# Reading a Binding Surface Through Single Replacements: A Minibinder Against an ASCH Domain-Containing Protein

The target is an ASCH domain-containing protein from Gammaproteobacteria.

Target sequence: MSNALISIKPKHVANIISGKKTVELRTRSLNLPTGSKLWIYSTLPTGKVEVSTTIAFIETKPPAYIWKKHKDQICISKSEFDDYTNGRSQVTVIGLSDVKLVKKDLCLKTLRTFDTSFTPPQFFMKLTADKKIYSAFS

Starting binder sequence: SAEDRRQARELKETVARFFDALLADADASDLDELYQRIGRLLRGASDRAISPEQRRDLRRVLAAIAAHGARPEFIRRRQREFERIFA

Backbone model:
């Protein structure tokens, strides 16, 4: 089963935890199967892997279609959405299900004990068994 | 030294590949692997290979890419900034 790690700002992670946000918006395509486990690094000031979730769907469509269908679950304003998607003919959304709080203290310092060169993903990090960081999520 | 020159060359080539991949609309995981490699190369390079000023400037350029999304015009502007750092 596939595992991945992404970085999300603390405000949006809080919305995921509360259940307000069930859809994550990205500008670029993602090649992961539905049912994959998605670990979420909450960026500074939180600075740790806070949540795991299951990818329920991935959808790549024009911004207008995505906004109309998902606006109530993305948890950003229309102006933020327009700014983020500016210049893109298509954008990608990731449906999030089965949200769980991560009990281990997977802060950046702890993650770097598994891989001293670890840097939080800027896009998407596939967590495959050949990567040192994989052990932190096992 | 030869090692310093090798470190600088490898970093510059990897950053160039990263910008090419961004402009080619590469898959998000492929982009992240290049980004992670750049981070490793920056941490491993001696100050003789990459000056502290070059490190700071390159980190600033890369952070701007993360903050501002995927518009090609913006990516090309950041690419030119990268090229100037090592001119």
């Amino acid at each position: 089963m596939s595992n991945a790690l992404i970085s999300i700002k603390p405000k949006h992670v809080a919305n995921i935890i509360s259940g307000k946000k069930t859809v994550e918006l990205r500008t670029r395509s993602l090649n992961l199967p539905t049912g994959s486990k998605l670990w979420i690094y909450s960026t500074l000031p939180t600075g740790k892997v806070e949540v795991s979730t299951t990818i329920a769907f991935i959808e790549t469509k024009p911004p207008a279609y995505i906004w109309k269908k998902h606006k109530d679950q993305i948890c950003i304003s229309k102006s933020e959405f327009d700014d983020y998607t500016n210049g893109r003919s298509q954008v990608t959304v990731i449906g999030l299900s089965d949200v769980k709080l991560v009990k281990k203290d997977l802060c950046l310092k702890t993650l770097r004990t598994f891989d001293t060169s670890f840097t939080p993903p800027q896009f998407f990090m596939k967590l495959t068994a050949d990567k040192k960081i994989y052990s932190a999520f096992s | 030294s030869a090692e310093d020159r090798r470190q600088a060359r490898e970093l510059k080539e990897t950053v160039a590949r990263f910008f090419d991949a961004l402009l080619a609309d590469a898959d998000a995981s492929d982009l992240d692997e290049l980004y992670q490699r750049i981070g490793r190369l920056l941490r491993g390079a001696s100050d003789r290979a990459i000056s502290p000023e070059q490190r700071r400037d390159l980190r600033r350029v890369l952070a701007a890419i993360a903050a501002h999304g995927a518009r090609p015009e913006f990516i090309r502007r950041r690419q030119r900034e990268f090229e100037r750092i090592f001119a």

Every structure and every effect on binding described here is computed; nothing has been measured.

## Ala28→Arg

The first baseline is the starting design. The predicted grip of the Ala28→Arg variant on the target loosens greatly. Ala28 opens the binder's second helix, where its backbone hydrogen-bonds with the backbone of target Ser29 and its small side chain rests against target Phe124. With arginine there, the model no longer settles on a reliable placement of the binder. A likely reason is that a long, charged side chain is too large for a spot where the two backbones meet. The baseline stays as it is.

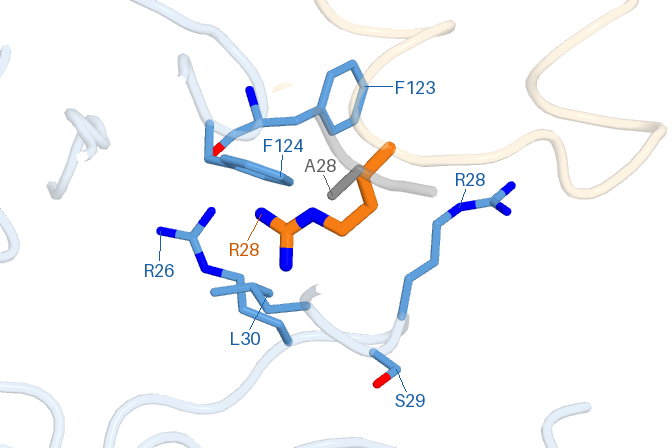
Close-up of Ala28→Arg, with the old side chain gray, the new one orange and the target's Arg26, Arg28, Ser29, Leu30, Phe123 and Phe124 blue. Here and below, any dashes link polar atoms that lie close in one sampled model; the description keeps to bonds found in a majority of the models.

## Ala66→Met

Ala66→Met probably improves binding, according to the prediction. Position 66 lies in the binder's third helix, where alanine touches only target Gln122. Methionine keeps that contact and also reaches target Phe123. Nearby, binder Ala70 gains a contact with target Thr27. The plausible explanation is size and polarity: a longer nonpolar side chain covers more of the target, including an aromatic ring that welcomes greasy neighbors. This replacement is carried forward, and Met66 becomes part of the baseline.

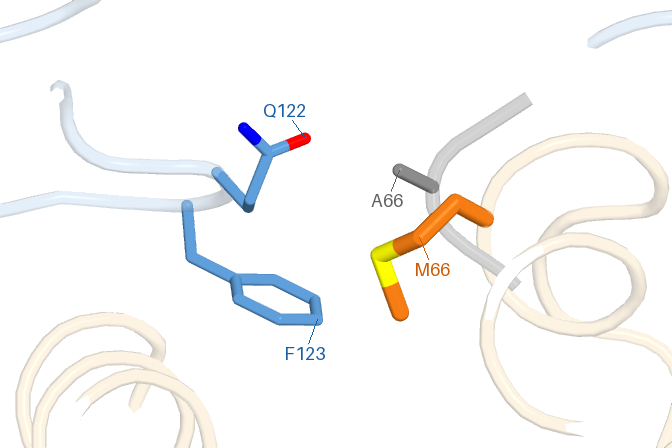
Close-up of Ala66→Met, with the old side chain gray, the new one orange and the target's Gln122 and Phe123 blue.

## Leu31→Tyr

Judged against the baseline, the Leu31→Tyr variant's hold on the target is predicted to be far looser. Leu31 sits in the second helix and lies against two target residues, Arg28 and Phe123. Once tyrosine replaces it, the modelled complex has no dependable arrangement, so no new contacts can be read from it. Tyrosine is bulkier than leucine and carries a polar hydroxyl, and the space between Arg28 and Phe123 may not accommodate it. The baseline keeps Leu31.

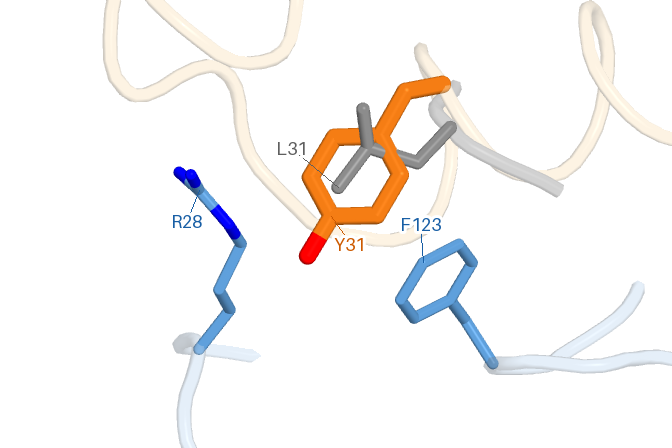
Close-up of Leu31→Tyr, with the old side chain gray, the new one orange and the target's Arg28 and Phe123 blue.

## Ser29→Lys

For Ser29→Lys, the predicted effect is strongly unfavorable for binding. Binder Ser29, near the start of the second helix, is a small polar residue resting against target Lys126. Lysine in its place leaves the model without a trustworthy pose. Charge offers a simple inference: the replacement sets one positive side chain beside another, and like charges repel. The baseline is unchanged.

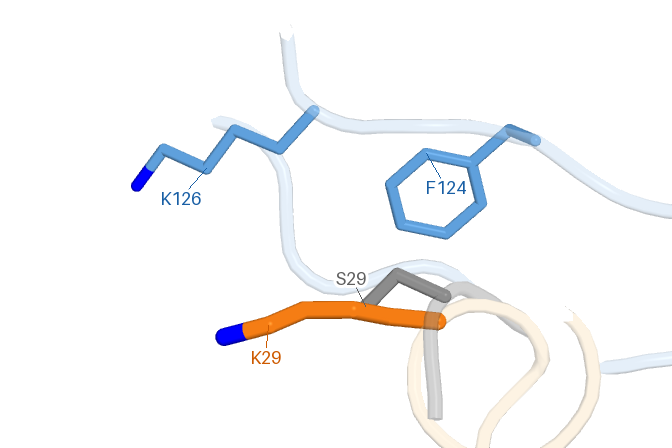
Close-up of Ser29→Lys, with the old side chain gray, the new one orange and the target's Phe124 and Lys126 blue.

## Ala28→Val

Judged against the baseline, Ala28→Val confers diminished binding to the target, by prediction. This step returns to the start of the second helix with a smaller change than arginine. Valine still touches target Phe124 and adds contacts with target Arg28 and Leu30. However, the backbone hydrogen bond with target Ser29 disappears, and so does the one from binder Asp27's side chain to the backbone of target Asn31. The extra bulk probably costs more in lost hydrogen bonds than it returns in nonpolar contact. Ala28 stays in the baseline.

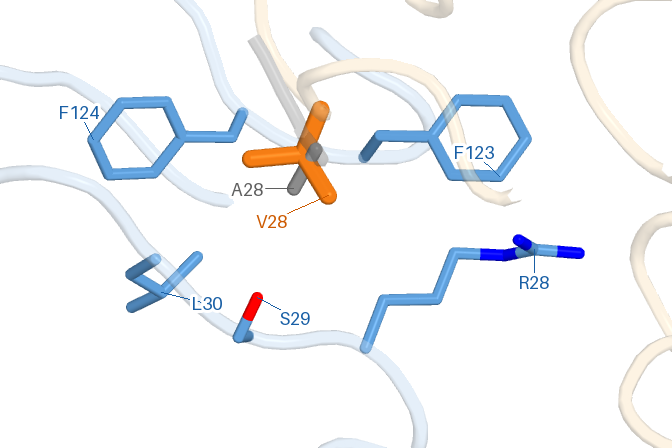
Close-up of Ala28→Val, with the old side chain gray, the new one orange and the target's Arg28, Ser29, Leu30, Phe123 and Phe124 blue.

## Leu22→Pro

The predicted grip of the Leu22→Pro variant on the target loosens greatly. Leu22 belongs to the first helix, and its contribution in the baseline is a hydrogen bond from its backbone to target Arg28. With proline, the model finds no consistent way to dock the binder. Proline is known to disrupt helices, so the replacement may disturb the very stretch of backbone that meets Arg28. The baseline retains Leu22.

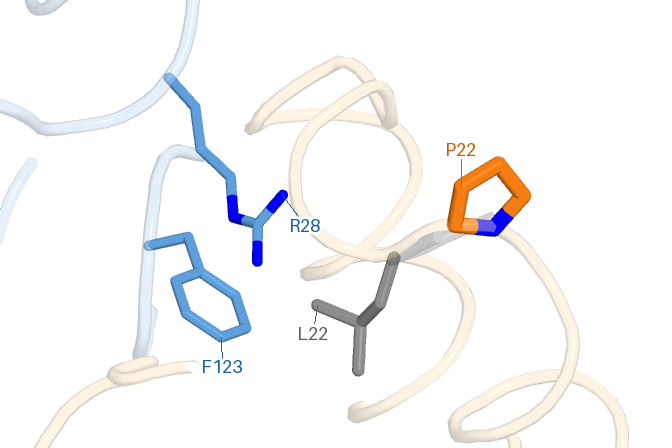
Close-up of Leu22→Pro, with the old side chain gray, the new one orange and the target's Arg28 and Phe123 blue.

## Asp32→Gln

Asp32→Gln probably improves binding, again as a computed result. Asp32 is in the second helix, touching target Pro121, Phe123 and Phe124 while its side chain hydrogen-bonds to the backbone of Gln122 and Phe123. Glutamine keeps all of this, adds contact with target Met125, and gains hydrogen bonds to the backbone of Phe124 and to Gln122 itself. Elsewhere, binder Pro72 now touches target Gly87, while binder Gln36 loses its hydrogen bond to the backbone of Thr119. Glutamine's longer, uncharged but still polar side chain plausibly suits this mix of rings and backbone. Gln32 joins Met66 in the baseline.

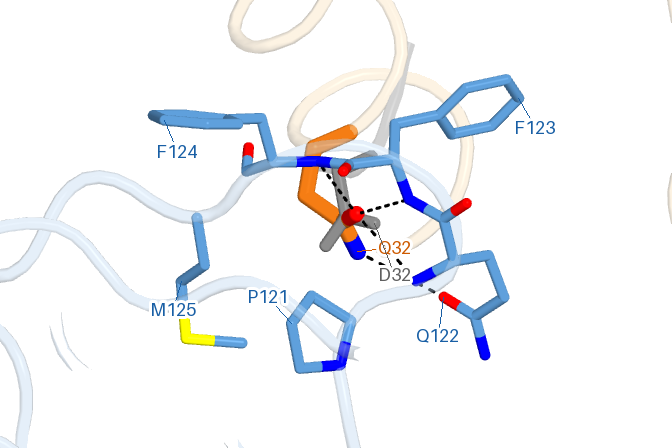
Close-up of Asp32→Gln, with the old side chain gray, the new one orange and the target's Pro121, Gln122, Phe123, Phe124 and Met125 blue.

## Tyr35→Leu

Judged against the baseline, the Tyr35→Leu variant's hold on the target is predicted to be neither firmer nor looser. Tyr35, in the second helix, lies against target Gln122 and Phe123, and leucine touches the same pair. Neighboring Gln32 does lose its hydrogen bond to target Gln122 and its contact with Phe123, yet the overall prediction barely moves. It seems that a nonpolar surface can serve here without an aromatic ring. The baseline keeps Tyr35.

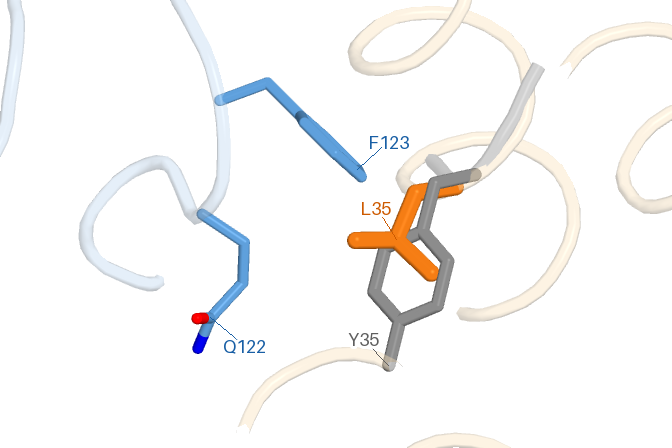
Close-up of Tyr35→Leu, with the old side chain gray, the new one orange and the target's Gln122 and Phe123 blue.

## Leu31→Ala

For Leu31→Ala, the predicted effect is strongly unfavorable for binding. Alanine still reaches target Phe123 but no longer touches target Arg28. The surroundings shift too: binder Asp25 loses its salt bridge with Arg28, and binder Asp27 loses its hydrogen bond to the backbone of target Asn31. New contacts with Arg28 from binder Leu22 and from the backbone of Ala26 do not make up the difference. Alanine is probably too small to fill the place leucine occupies. Leu31 remains in the baseline.

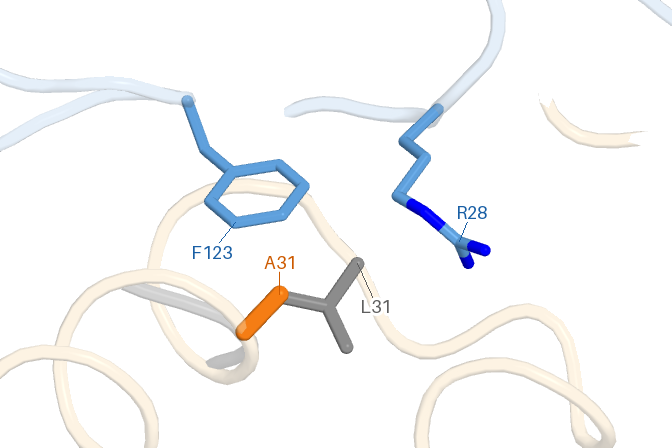
Close-up of Leu31→Ala, with the old side chain gray, the new one orange and the target's Arg28 and Phe123 blue.

## Leu31→Lys

Judged against the baseline, Leu31→Lys confers greatly diminished binding to the target, by prediction. Lysine is long enough to fill space, but it gives up leucine's wholly nonpolar character and brings a positive charge close to target Arg28. The model then fails to place the binder with any certainty. Repulsion between like charges is the likeliest reading. The baseline again keeps Leu31.

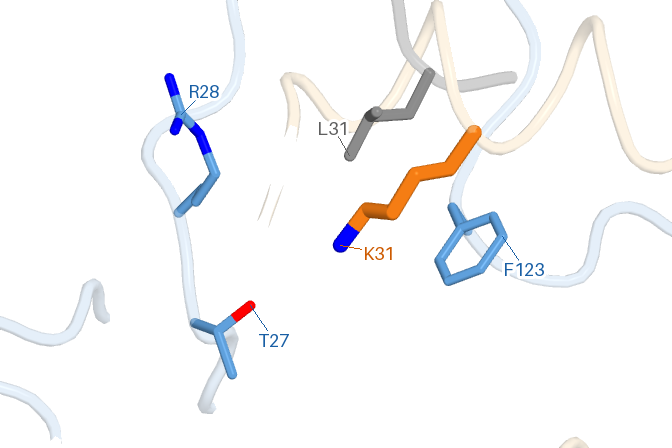
Close-up of Leu31→Lys, with the old side chain gray, the new one orange and the target's Thr27, Arg28 and Phe123 blue.

## Asp25→Glu

The predicted grip of the Asp25→Glu variant on the target loosens. Asp25 sits in the loop between the first two helices and forms salt bridges with two target arginines, Arg28 and Arg88. Glutamate has the same charge on a slightly longer side chain, but it keeps only the bridge to Arg88. The extra length may fit poorly between the two arginines, so the right charge alone is not enough. Asp25 stays.

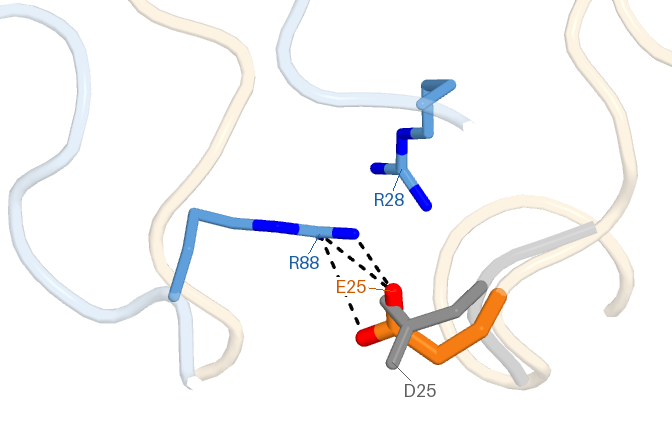
Close-up of Asp25→Glu, with the old side chain gray, the new one orange and the target's Arg28 and Arg88 blue.

## Ala28→Gly

Ala28→Gly probably improves binding, as the model sees it. Glycine has no side chain to rest on target Phe124, so that contact goes, but the backbone hydrogen bond with target Ser29 remains. Two other contacts are lost: Gln32's hydrogen bond to the backbone of Phe124, and Tyr35's contact with Phe123. The contact list alone therefore does not explain the gain. One inference fits all three replacements tried here: this spot favors minimal bulk. Gly28 joins Met66 and Gln32 in the baseline.

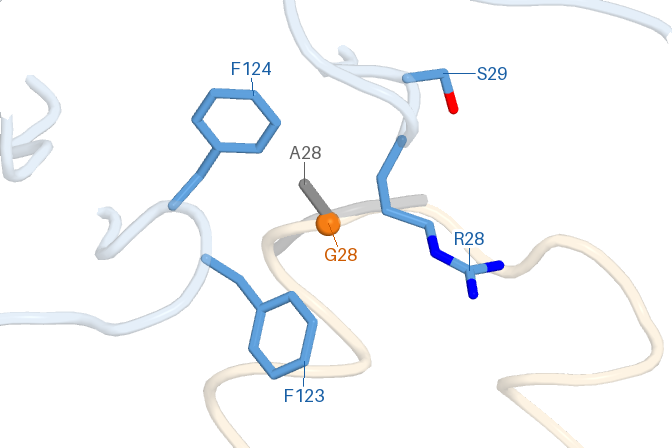
Close-up of Ala28→Gly, with the old side chain gray, the new one orange and the target's Arg28, Ser29, Phe123 and Phe124 blue.

## His68→Gly

Judged against the baseline, the His68→Gly variant's hold on the target is predicted to be neither firmer nor looser. His68 is in the third helix but has no lasting contact with the target, and glycine has none either. With nothing at the interface to gain or lose, a flat result is unsurprising. The baseline keeps His68.

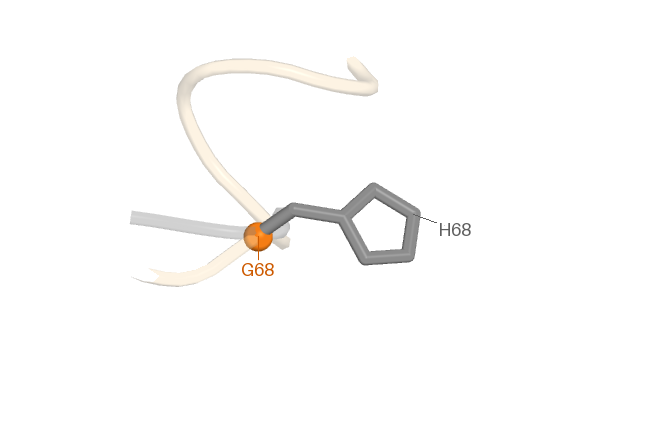
Close-up of His68→Gly, with the old side chain gray and the new one orange; no target residue is close enough to be drawn.

## Tyr35→Gln

For Tyr35→Gln, the predicted effect is unfavorable for binding. In the current baseline Tyr35 touches target Gln122. Glutamine keeps that contact, adds a hydrogen bond to Gln122 and also touches target Phe123, so the contacts by themselves suggest no loss. Set beside the even result for leucine, the likely difference is polarity: this position seems to need a largely nonpolar side chain. Tyr35 stays.

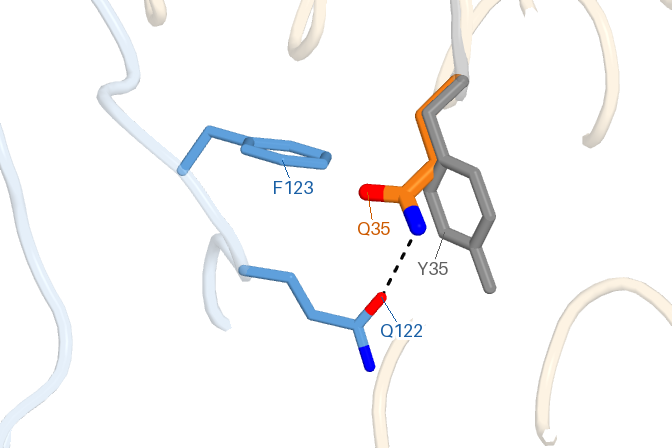
Close-up of Tyr35→Gln, with the old side chain gray, the new one orange and the target's Gln122 and Phe123 blue.

## Ala16→Ser

Judged against the baseline, Ala16→Ser confers no change in predicted binding to the target. Ala16 lies in the first helix, without a steady target contact, and serine makes none. A small side chain exchanged for another small one away from the interface gives the target little to respond to. The baseline keeps Ala16.

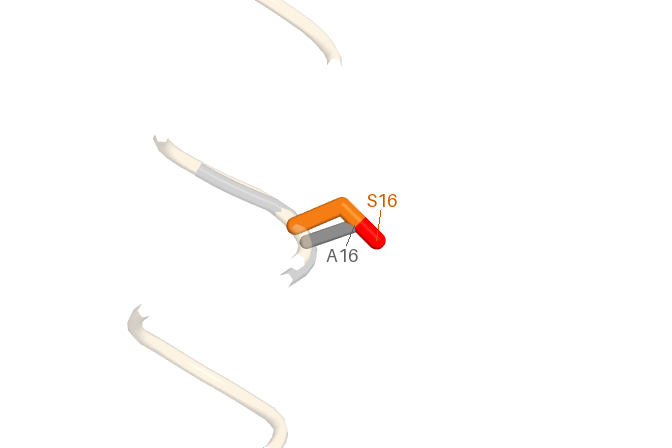
Close-up of Ala16→Ser, with the old side chain gray and the new one orange; no target residue is close enough to be drawn.

## Ile75→Phe

The predicted grip of the Ile75→Phe variant on the target loosens. Ile75, in the fourth helix, only grazes target Arg28. Phenylalanine grazes both Arg28 and Arg88, so the contacts do not account for the decline. The baseline keeps Ile75.

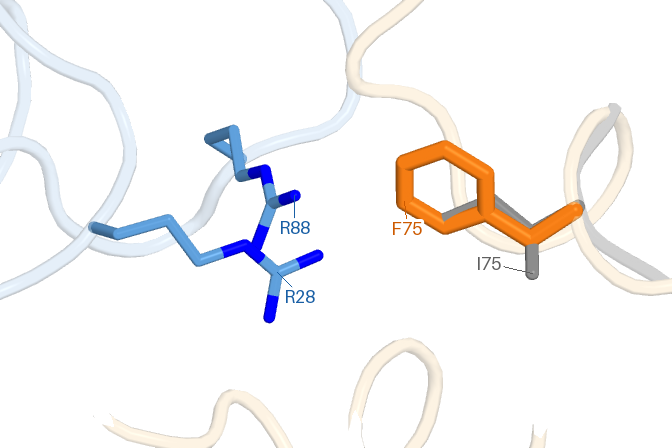
Close-up of Ile75→Phe, with the old side chain gray, the new one orange and the target's Arg28 and Arg88 blue.

## The Resulting Design

The best design overall carries Ala66→Met, Asp32→Gln and Ala28→Gly, and its predicted binding is far better than that of the starting design.

Final binder sequence: SAEDRRQARELKETVARFFDALLADADGSDLQELYQRIGRLLRGASDRAISPEQRRDLRRVLAAIMAHGARPEFIRRRQREFERIFA

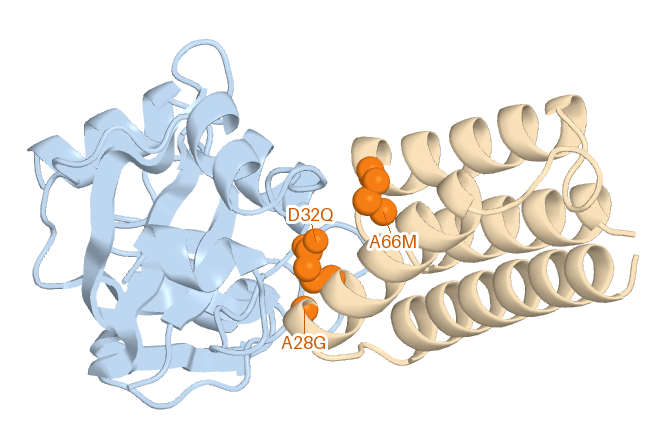
The whole final complex, with the target pale blue, the binder pale orange and the side chains that differ from the start shown as orange spheres.

## What This Target Wants from a Binder

The predictions favor a second helix that meets the target closely, with each position asking for something different. Position 28 wants almost no side chain: glycine is preferred to alanine, and valine and arginine both do worse. Position 31 wants leucine, since alanine, tyrosine and lysine all bring large predicted losses. Position 32 favors glutamine over aspartate, a longer neutral side chain that can hydrogen-bond to the target's backbone around Phe123. Position 35 accepts tyrosine or leucine but not the more polar glutamine.

In the neighboring loop, position 25 favors aspartate, which pairs with both Arg28 and Arg88 of the target; glutamate does less well. In the third helix, position 66 rewards a long nonpolar side chain such as methionine beside target Gln122 and Phe123.

The predictions also advise against added positive charge near target Arg28 and Lys126, as lysine at binder positions 31 and 29 suggests, and against proline at position 22, where the helix backbone meets Arg28. Each of those last two positions, 29 and 22, rests on a single replacement, so the lesson there is tentative. Positions 16 and 68, away from the target, offer little leverage in the changes tried. Isoleucine is the safer choice at position 75, though the reason remains unclear.